User: The target is an enoyl-CoA hydratase from unclassified Acidobacteriota.

Target sequence: MAVDGAALGGGFELVMMADVLLASERASFGQPEIRLGFFAPVAVVRLPALVGPARATEIVCSGRTYTAEEMHRYGLVAKVVPSSELGQALESTLDDLRRASPLIMRMNVRMLKRLGGRPFAETLPAAEEAFLRELMATEDVREGIASFFEKRRPQWRNR

Starting minibinder: SFIVNLIPKDVPGPDLKTGLFDLDVPAVTDDAEEVIEDVVDLLEEYLRLVGIDMTVILRVKDPKGNRYRVVSEFKDGKLVIKSKEVRRNQ

This is the structural model for those sequences.
């Protein structure tokens, strides 16, 4: 996802659901719900894993608006670019990601979201199980291995 | 799908008073069906966390200027497309 304007309240919560977040220099972010007398339940659950507990507390408790550069320093925004370059930055990011099997990339992202930030000893068995039972059963893993030893570009079948 | 190809100018939240979530999304790619599918998946994941039934209106404009209007209903943890209308570039 690439944001070129304001993402506030439920809009900021939607942005937190993105796998990779880019922003323009004019983008802004915030959870103003506390100033309206309620809280943002999705943000309370999501932000600590994204920016750490202290920054998450600041964001949801202050209700202030943050700049794209602040969210980049907090680790939420992967890249900040001028508005005129935002489309090119998104395309470049997508081109990098499209080099892999779409199926295997979905598995990788799912594992990052479900298991990232949890204790290592609790999560490693789940990641190993996905590797052995799900990943190694795909045609694309076999293509990846074969293409590597044959020194050619892989032909992904998303299977 | 796993990557949402969006460059929204502003990202509005759902209107909890009306039960309406209205989004306008310029697509980066010519494959508007893929963009719609990706956005619907993202919205379903988000709305499951919100836990409130609502109507979602998704508007997509592709690089060729074609406009898509997708009406969906979020209920019982599922976001189901109810209608999809296409208006070609004039």
């Amino acid at each position: 996802m690439a944001v070129d304007g304001a993402a506030l309240g439920g809009g900021f919560e939607l942005v937190m659901m993105a796998d990779v977040l880019l922003a323009s220099e004019r983008a802004s972010f915030g959870q103003p719900e506390i100033r309206l007398g309620f809280f943002a339940p999705v943000a309370v659950v999501r932000l600590p894993a994204l920016v750490g507990p202290a920054r998450a507390t600041e964001i949801v408790c202050s209700g202030r608006t943050y700049t794209a550069e602040e969210m980049h320093r907090y680790g939420l925004v992967a890249k900040v670019v001028p508005s005129s370059e935002l489309g090119q930055a998104l395309e470049s990011t997508l081109d990098d990601l499209r080099r892999a099997s779409p199926l295997i990339m979905r598995m990788n992202v799912r594992m990052l979201k479900r298991l990232g930030g949890r204790p290592f000893a609790e999560t490693l068995p789940a990641a190993e199980e996905a590797f052995l039972r799900e990943l190694m059963a795909t045609e694309d893993v076999r293509e990846g291995i074969a293409s590597f030893f044959e020194k050619r570009r892989p032909q992904w079948r998303n299977r | 799908s796993f990557i949402v190809n969006l460059i929204p100018k502003d990202v509005p939240g759902p209107d909890l008073k009306t039960g309406l979530f209205d989004l306008d999304v310029p697509a980066v790619t010519d494959d508007a069906e893929e963009v719609i599918e990706d956005v619907v998946d993202l919205l379903e994941e988000y709305l499951r966390l919100v836990g409130i039934d609502m109507t979602v209106i998704l508007r997509v404009k592709d690089p060729k200027g074609n406009r898509y209007r997708v009406v969906s209903e979020f209920k019982d943890g599922k976001l189901v497309i109810k209608s999809k209308e296409v208006r070609r570039n004039q």

Advisor: Every structure and outcome here is a model's prediction, plausible but not verified by measurement.

User: The first round changes the binder's P to M at position 8, in its first strand, where the backbone hydrogen-bonds to target D4. Explain what this does to binding.

Advisor: It is predicted to enhance binding, and M8 enters the running best. Its backbone bonds to both target A2 and D4, although binder V4 loses its bond to target M1. Proline lacks the backbone NH used in strand pairing, so supplying one probably helps, though the side chain may matter too.

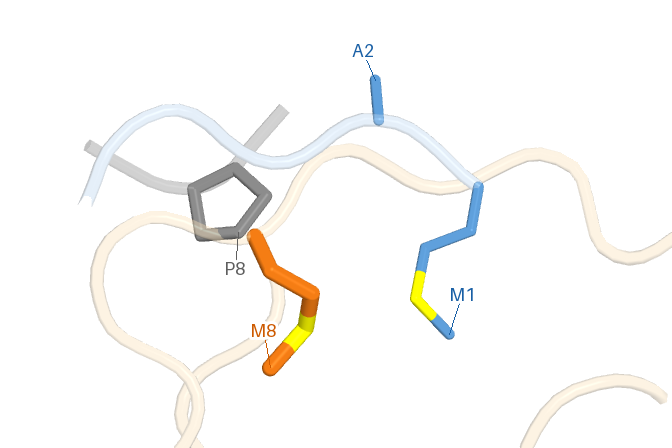
P to M at position 8 near target M1 and A2, with the old side chain gray, the new one orange and target residues blue. Only one of the repeated predictions is pictured each time, with dashes for its possible hydrogen bonds; the text goes by what most predictions agree on, which may be fewer bonds.

User: Binder L6, on the same strand, rests against target M1 and shares a backbone hydrogen bond with A2. Does L to M at position 6 weaken or strengthen binding?

Advisor: Neither; predicted binding is steady, and L6 stays. Methionine keeps both contacts, as might be expected of a similarly sized hydrophobic residue. Binder F2 reaches target D19 and binder V4 regains its bond to M1, without evident benefit.

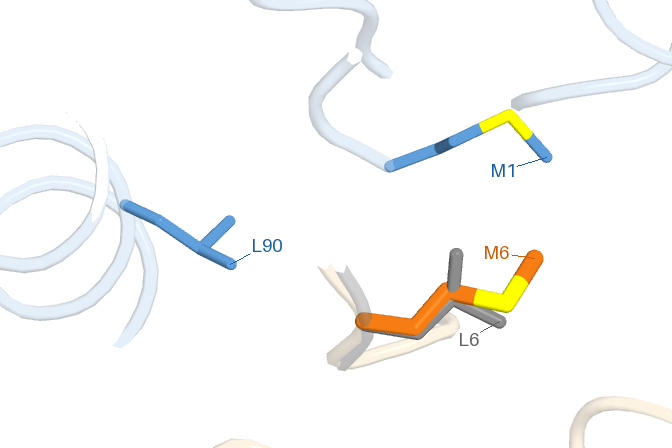
L to M at position 6, with target M1 and L90.

User: Is binding gained or reduced with M to I at position 8, where the binder's backbone bonds to target A2 and D4?

Advisor: Sharply reduced in the prediction, so M8 stays. The model cannot place this variant reliably. Isoleucine branches right beside the backbone and may crowd the paired strands.

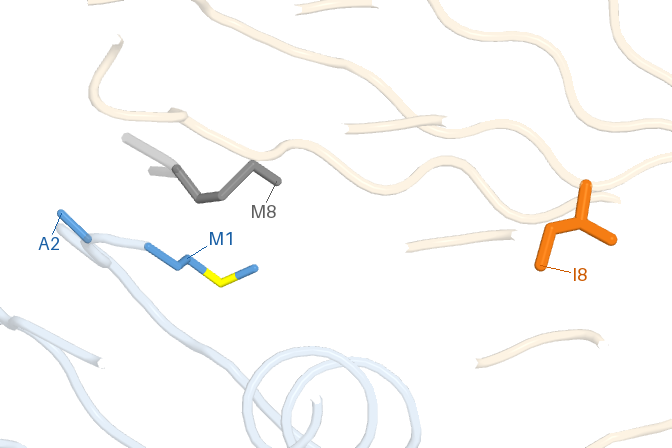
M to I at position 8, overlaid on the earlier pose, with target M1 and A2.

User: Binder K17 lies in a loop and has no lasting target contact. Explain what K to R at position 17 does.

Advisor: It is predicted to impair binding severely, and K17 is kept. No dependable bound arrangement emerges. The charge is the same, and the contacts do not explain the loss.

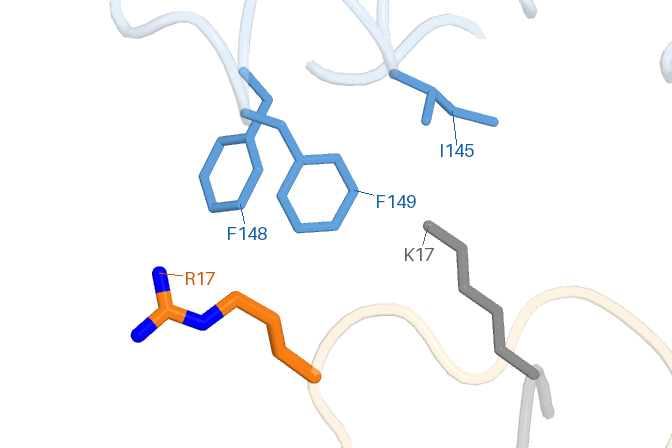
K to R at position 17, overlaid on the earlier pose, with target I145, F148 and F149.

User: Does L to F at position 6 weaken or strengthen binding? The leucine touches target M1 and bonds to A2 through the backbone.

Advisor: Neither, according to the model, so the running best stands. The ring preserves both contacts, and binder M8 and V11 also meet target M1. This position seems to accept hydrophobic side chains of different shapes.

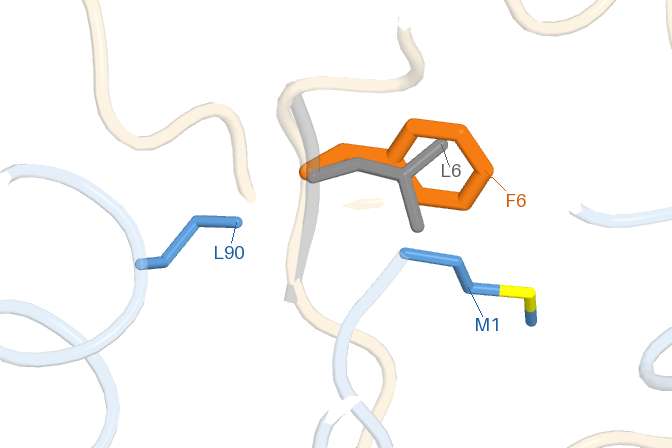
L to F at position 6, with target M1 and L90.

User: This round pairs F to L at position 2 with L to M at position 6. Binder F2, in the opening loop, lies against target P102, M105 and R106, while L6 contacts M1 and A2. Is binding gained or reduced?

Advisor: Gained, by prediction, and both changes join the running best. L2 settles against target R106 and V109, and M6 keeps the leucine's contacts. Binder V4 bonds to target M1 again, and binder K9 forms a salt bridge with D4. Since M6 alone is neutral, a better fit of leucine on this helix is a reasonable inference, though it may depend on the pairing.

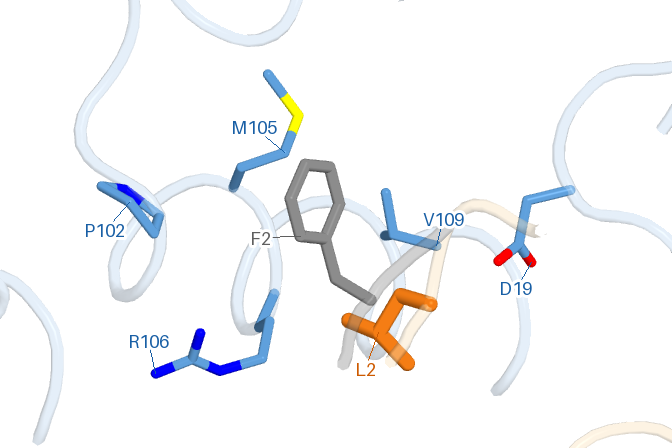
F to L at position 2, with target D19, P102, M105, R106 and V109.

User: Binder L49, in the first helix, sits against target M17 and V42. Explain what L to M at position 49 does.

Advisor: It leaves modelled binding about the same and is not adopted here. The longer side chain additionally reaches target V45, and binder K9 leans on D4. Either hydrophobic residue appears to suit this patch.

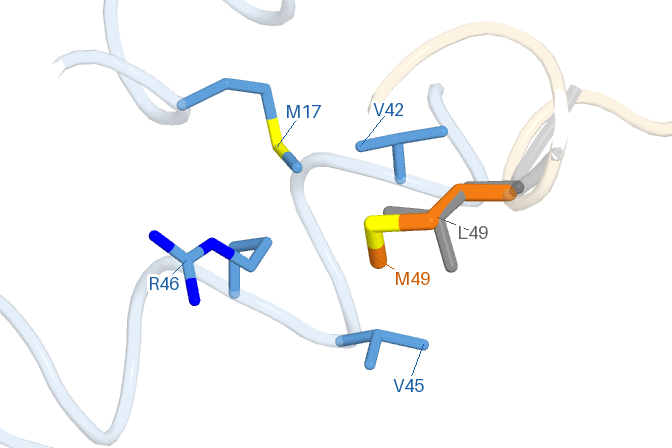
L to M at position 49, with target M17, V42, V45 and R46.

User: Binder G13, in a loop, only grazes target G10 and G11. Does G to R at position 13 weaken or strengthen binding?

Advisor: It greatly weakens predicted binding, so glycine stays. Arginine presses against target G10, while binder L23 loses contact with L14. A bulky residue may shift the loop and loosen nearby packing, or the loop may need glycine's backbone freedom.

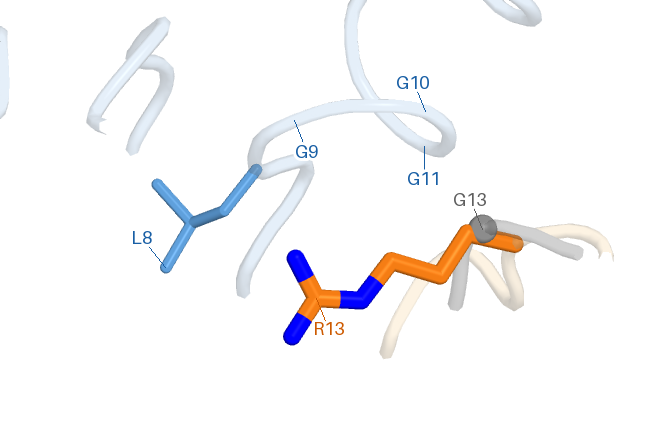
G to R at position 13, with target L8, G9, G10 and G11.

User: Is binding gained or reduced with L to Q at position 43? This leucine in the binder's helix touches target L14.

Advisor: Heavily reduced, the model suggests, and the change is dropped. The variant has no trustworthy placement on the target. A polar amide is probably costly to bury against L14, where several hydrophobic binder residues gather.

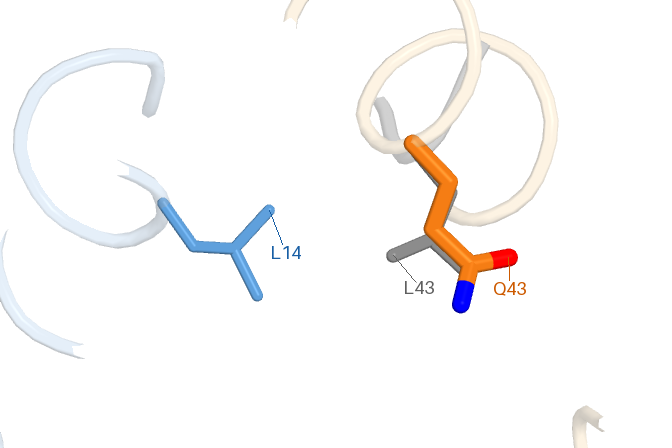
L to Q at position 43, with target L14.

User: Explain what M to L at position 8 does. The binder's methionine has backbone bonds to target A2 and D4.

Advisor: It impairs computed binding, so M8 remains. Leucine keeps both bonds and touches target M1, so lost contacts are not the explanation. With isoleucine also faring poorly, an unbranched, flexible side chain seems to fit best.

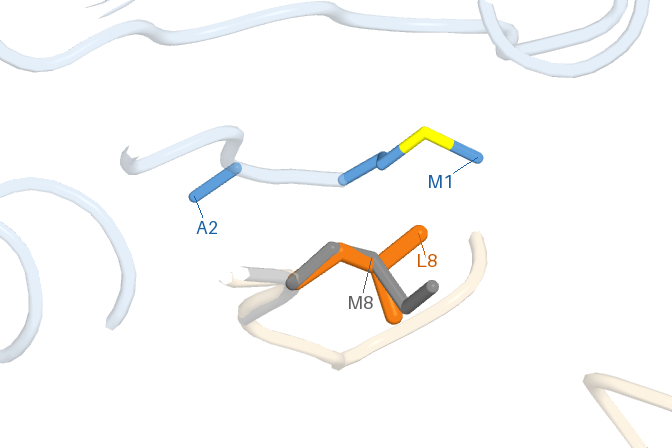
M to L at position 8, with target M1 and A2.

User: This round combines I to F at position 7 and D to G at position 10. Binder I7 rests on target A2 and L86, and D10, in the following loop, hydrogen-bonds to the backbone of A6. Do they weaken or strengthen binding?

Advisor: They weaken it in the model, and neither is kept. F7 spreads over target D4, L86, G87 and L90, but the new glycine merely brushes G5 and A6. The hydrogen bond from position 10 disappears, as does binder K9's salt bridge to D4. Those losses may outweigh the broader packing, but neither change can be blamed separately.

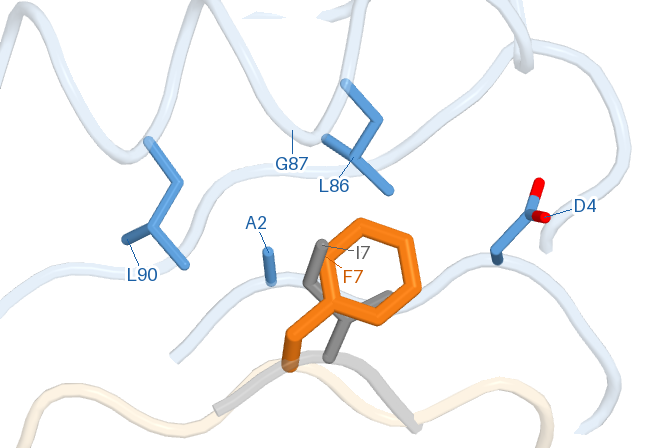
I to F at position 7, with target A2, D4, L86, G87 and L90.

User: Is binding gained or reduced with M to L at position 8 plus D to N at position 10? Binder M8 bonds to the backbone of target A2 and D4, and D10 to that of A6.

Advisor: Reduced, as modelled, so both are set aside. All those bonds survive, with asparagine's amide standing in for the carboxylate. L8 alone already does worse and could account for the result, leaving the effect of N10 uncertain.

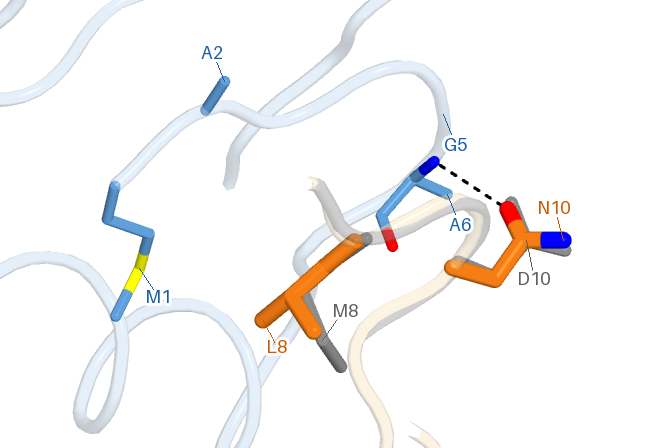
M to L at position 8 and D to N at position 10, with target M1, A2, G5 and A6.

User: Now come L to V at position 43, L to M at position 49 and K to L at position 84. Binder L43 touches target L14, L49 touches M17 and V42, and K84, in the fifth strand, has no regular target contact. Explain what they do.

Advisor: They enhance predicted binding, and all three enter the running best. The smaller V43 only skims target L14, while binder F21 comes against it. M49 adds target V45, and L84 still makes no consistent contact. Repacking around L14 may help, with valine staying hydrophobic where glutamine is polar. M49 alone is neutral, and the credit cannot be assigned to any one change.

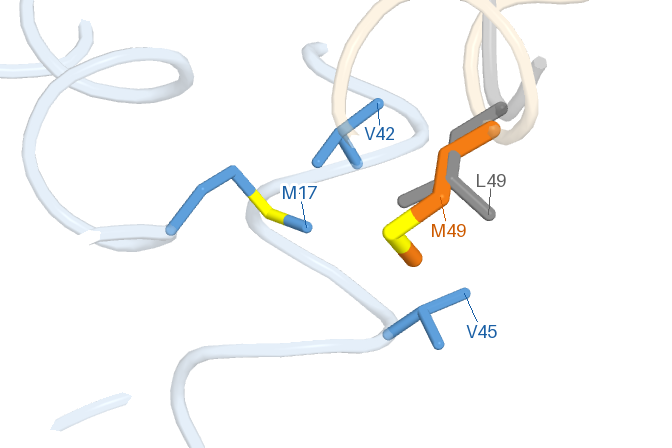
L to M at position 49, with target M17, V42 and V45.

User: Binder P26, in the second strand, has no stable contact with the target. Does P to E at position 26 weaken or strengthen binding?

Advisor: It strengthens computed binding, and E26 is carried forward. The glutamate makes no steady contact either, but the binder's opening loop rearranges. I3 gains a backbone bond to target M1 and leaves V20, L94 and L97, while binder V4 takes up V20 and L94. Removing proline may let the strand form more regularly, an indirect effect the contacts cannot confirm.

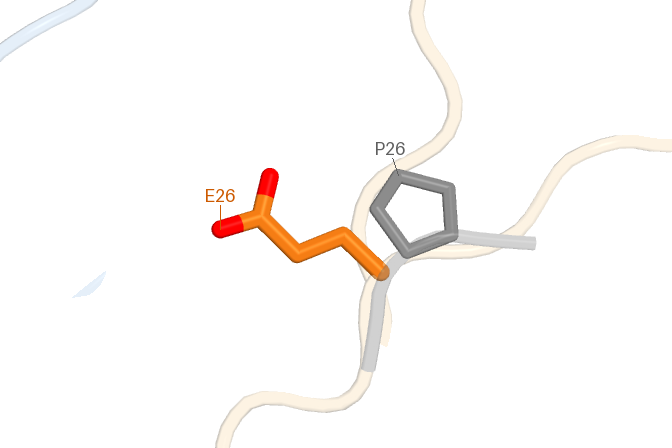
P to E at position 26, with no target residue near enough to draw.

User: Is binding gained or reduced with D to E at position 22? This residue on the same binder strand has no persistent target contact.

Advisor: Neither; the prediction is essentially unchanged, and D22 stays. E22 keeps the charge and likewise fails to engage the target, which probably explains the tolerance. Binder V11 adds a backbone bond to target L8, and binder P14 and V43 meet G10 and L14 respectively, without a clear gain.

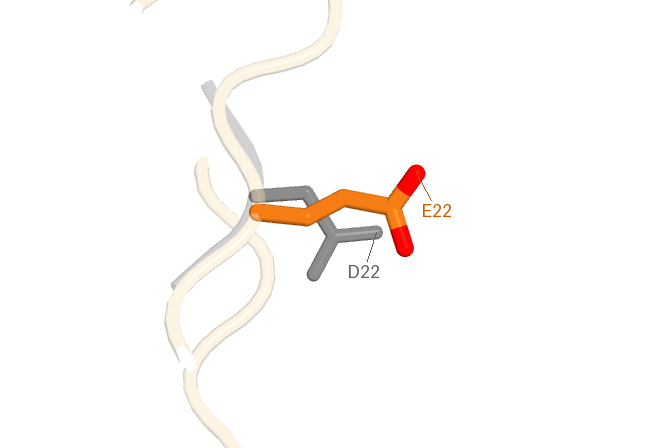
D to E at position 22, with no target residue near enough to draw.

User: Take L to Q at position 2, P to S at position 12 and F to A at position 21. Binder L2 nestles among target D19, L97, M105 and V109. P12, in a loop, lightly touches G10 and G11, and F21, in the second strand, grazes L14. Explain what they do.

Advisor: They are expected to impair binding badly, and none is kept. Q2 only brushes target D19, S12 skims L8, G10 and G11, and A21 loses touch. Binder I3, V4 and I7 lose their respective contacts with target M1, L94 and L90, though a few others form. Losing the hydrophobic anchor at position 2 is a plausible cause, but a looser loop or a cavity left by F21 could contribute.

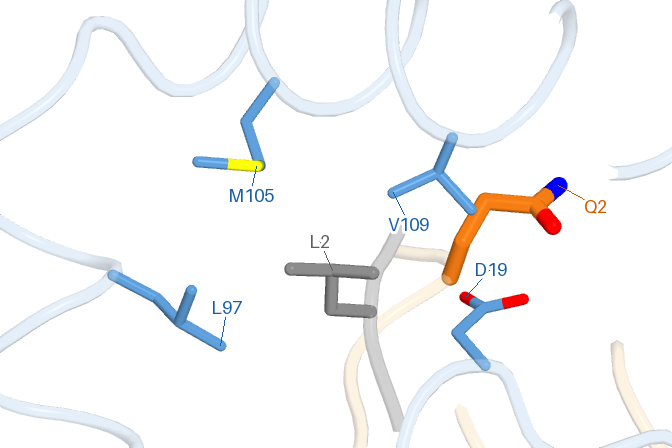
L to Q at position 2, with target D19, L97, M105 and V109.

User: Binder S1 makes only glancing contact with target D19 and K113. Does S to N at position 1 weaken or strengthen binding?

Advisor: Neither; modelled binding holds steady, and S1 remains. Asparagine brushes the same residues plus target V109. The chain end probably sits too loosely for this polar swap to matter.

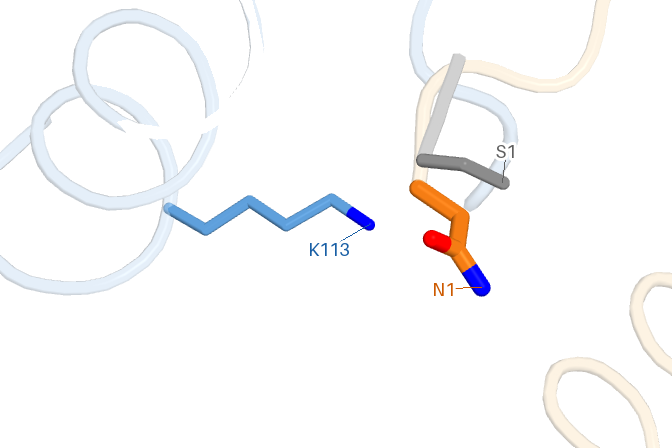
S to N at position 1, with target K113.

User: Which design is best overall, and what does this target want?

Advisor: The best carries L2, M6, M8, E26, V43, M49 and L84. It is predicted to bind far better than the start, with a confidently modelled interface.

Final sequence: SLIVNMIMKDVPGPDLKTGLFDLDVEAVTDDAEEVIEDVVDLVEEYLRMVGIDMTVILRVKDPKGNRYRVVSEFKDGKLVIKSLEVRRNQ

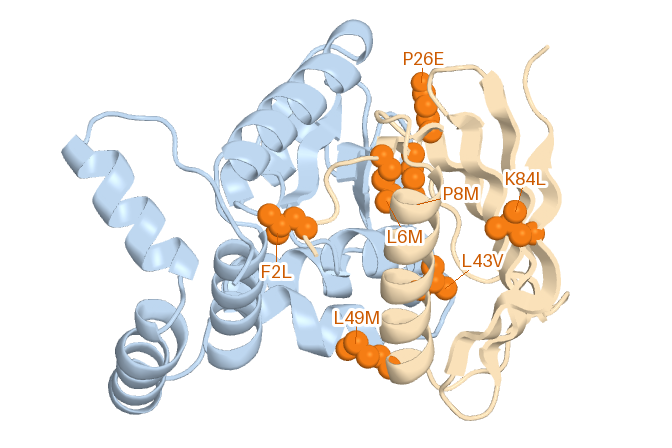
The final complex, with the target pale blue, the binder pale orange and side chains that differ from the start as orange spheres.

The predictions favor a binder whose positions 6 to 11 run along target A2 to A6, held by backbone hydrogen bonds. Position 8 prefers methionine to proline, leucine or isoleucine, while position 6 accepts leucine, methionine or phenylalanine. At position 10, they favor keeping a polar side chain that bonds to target A6.

Hydrophobic packing carries much of the rest. Binder L2 and V4 cover the patch around target L94, L97, M105 and V109, I7 and V28 meet L90, and V11 rests among V3, A7, G11 and V15. Binder L23, L42, Y46 and M49 cover target L14, M17 and V42, with Y46 also hydrogen-bonding to E13.

Beyond those anchors, the predictions favor keeping binder G13 and K17, and glutamate over proline at position 26. They argue against arginine at 13 or 17, glutamine at 43 and, less certainly, glutamine at 2.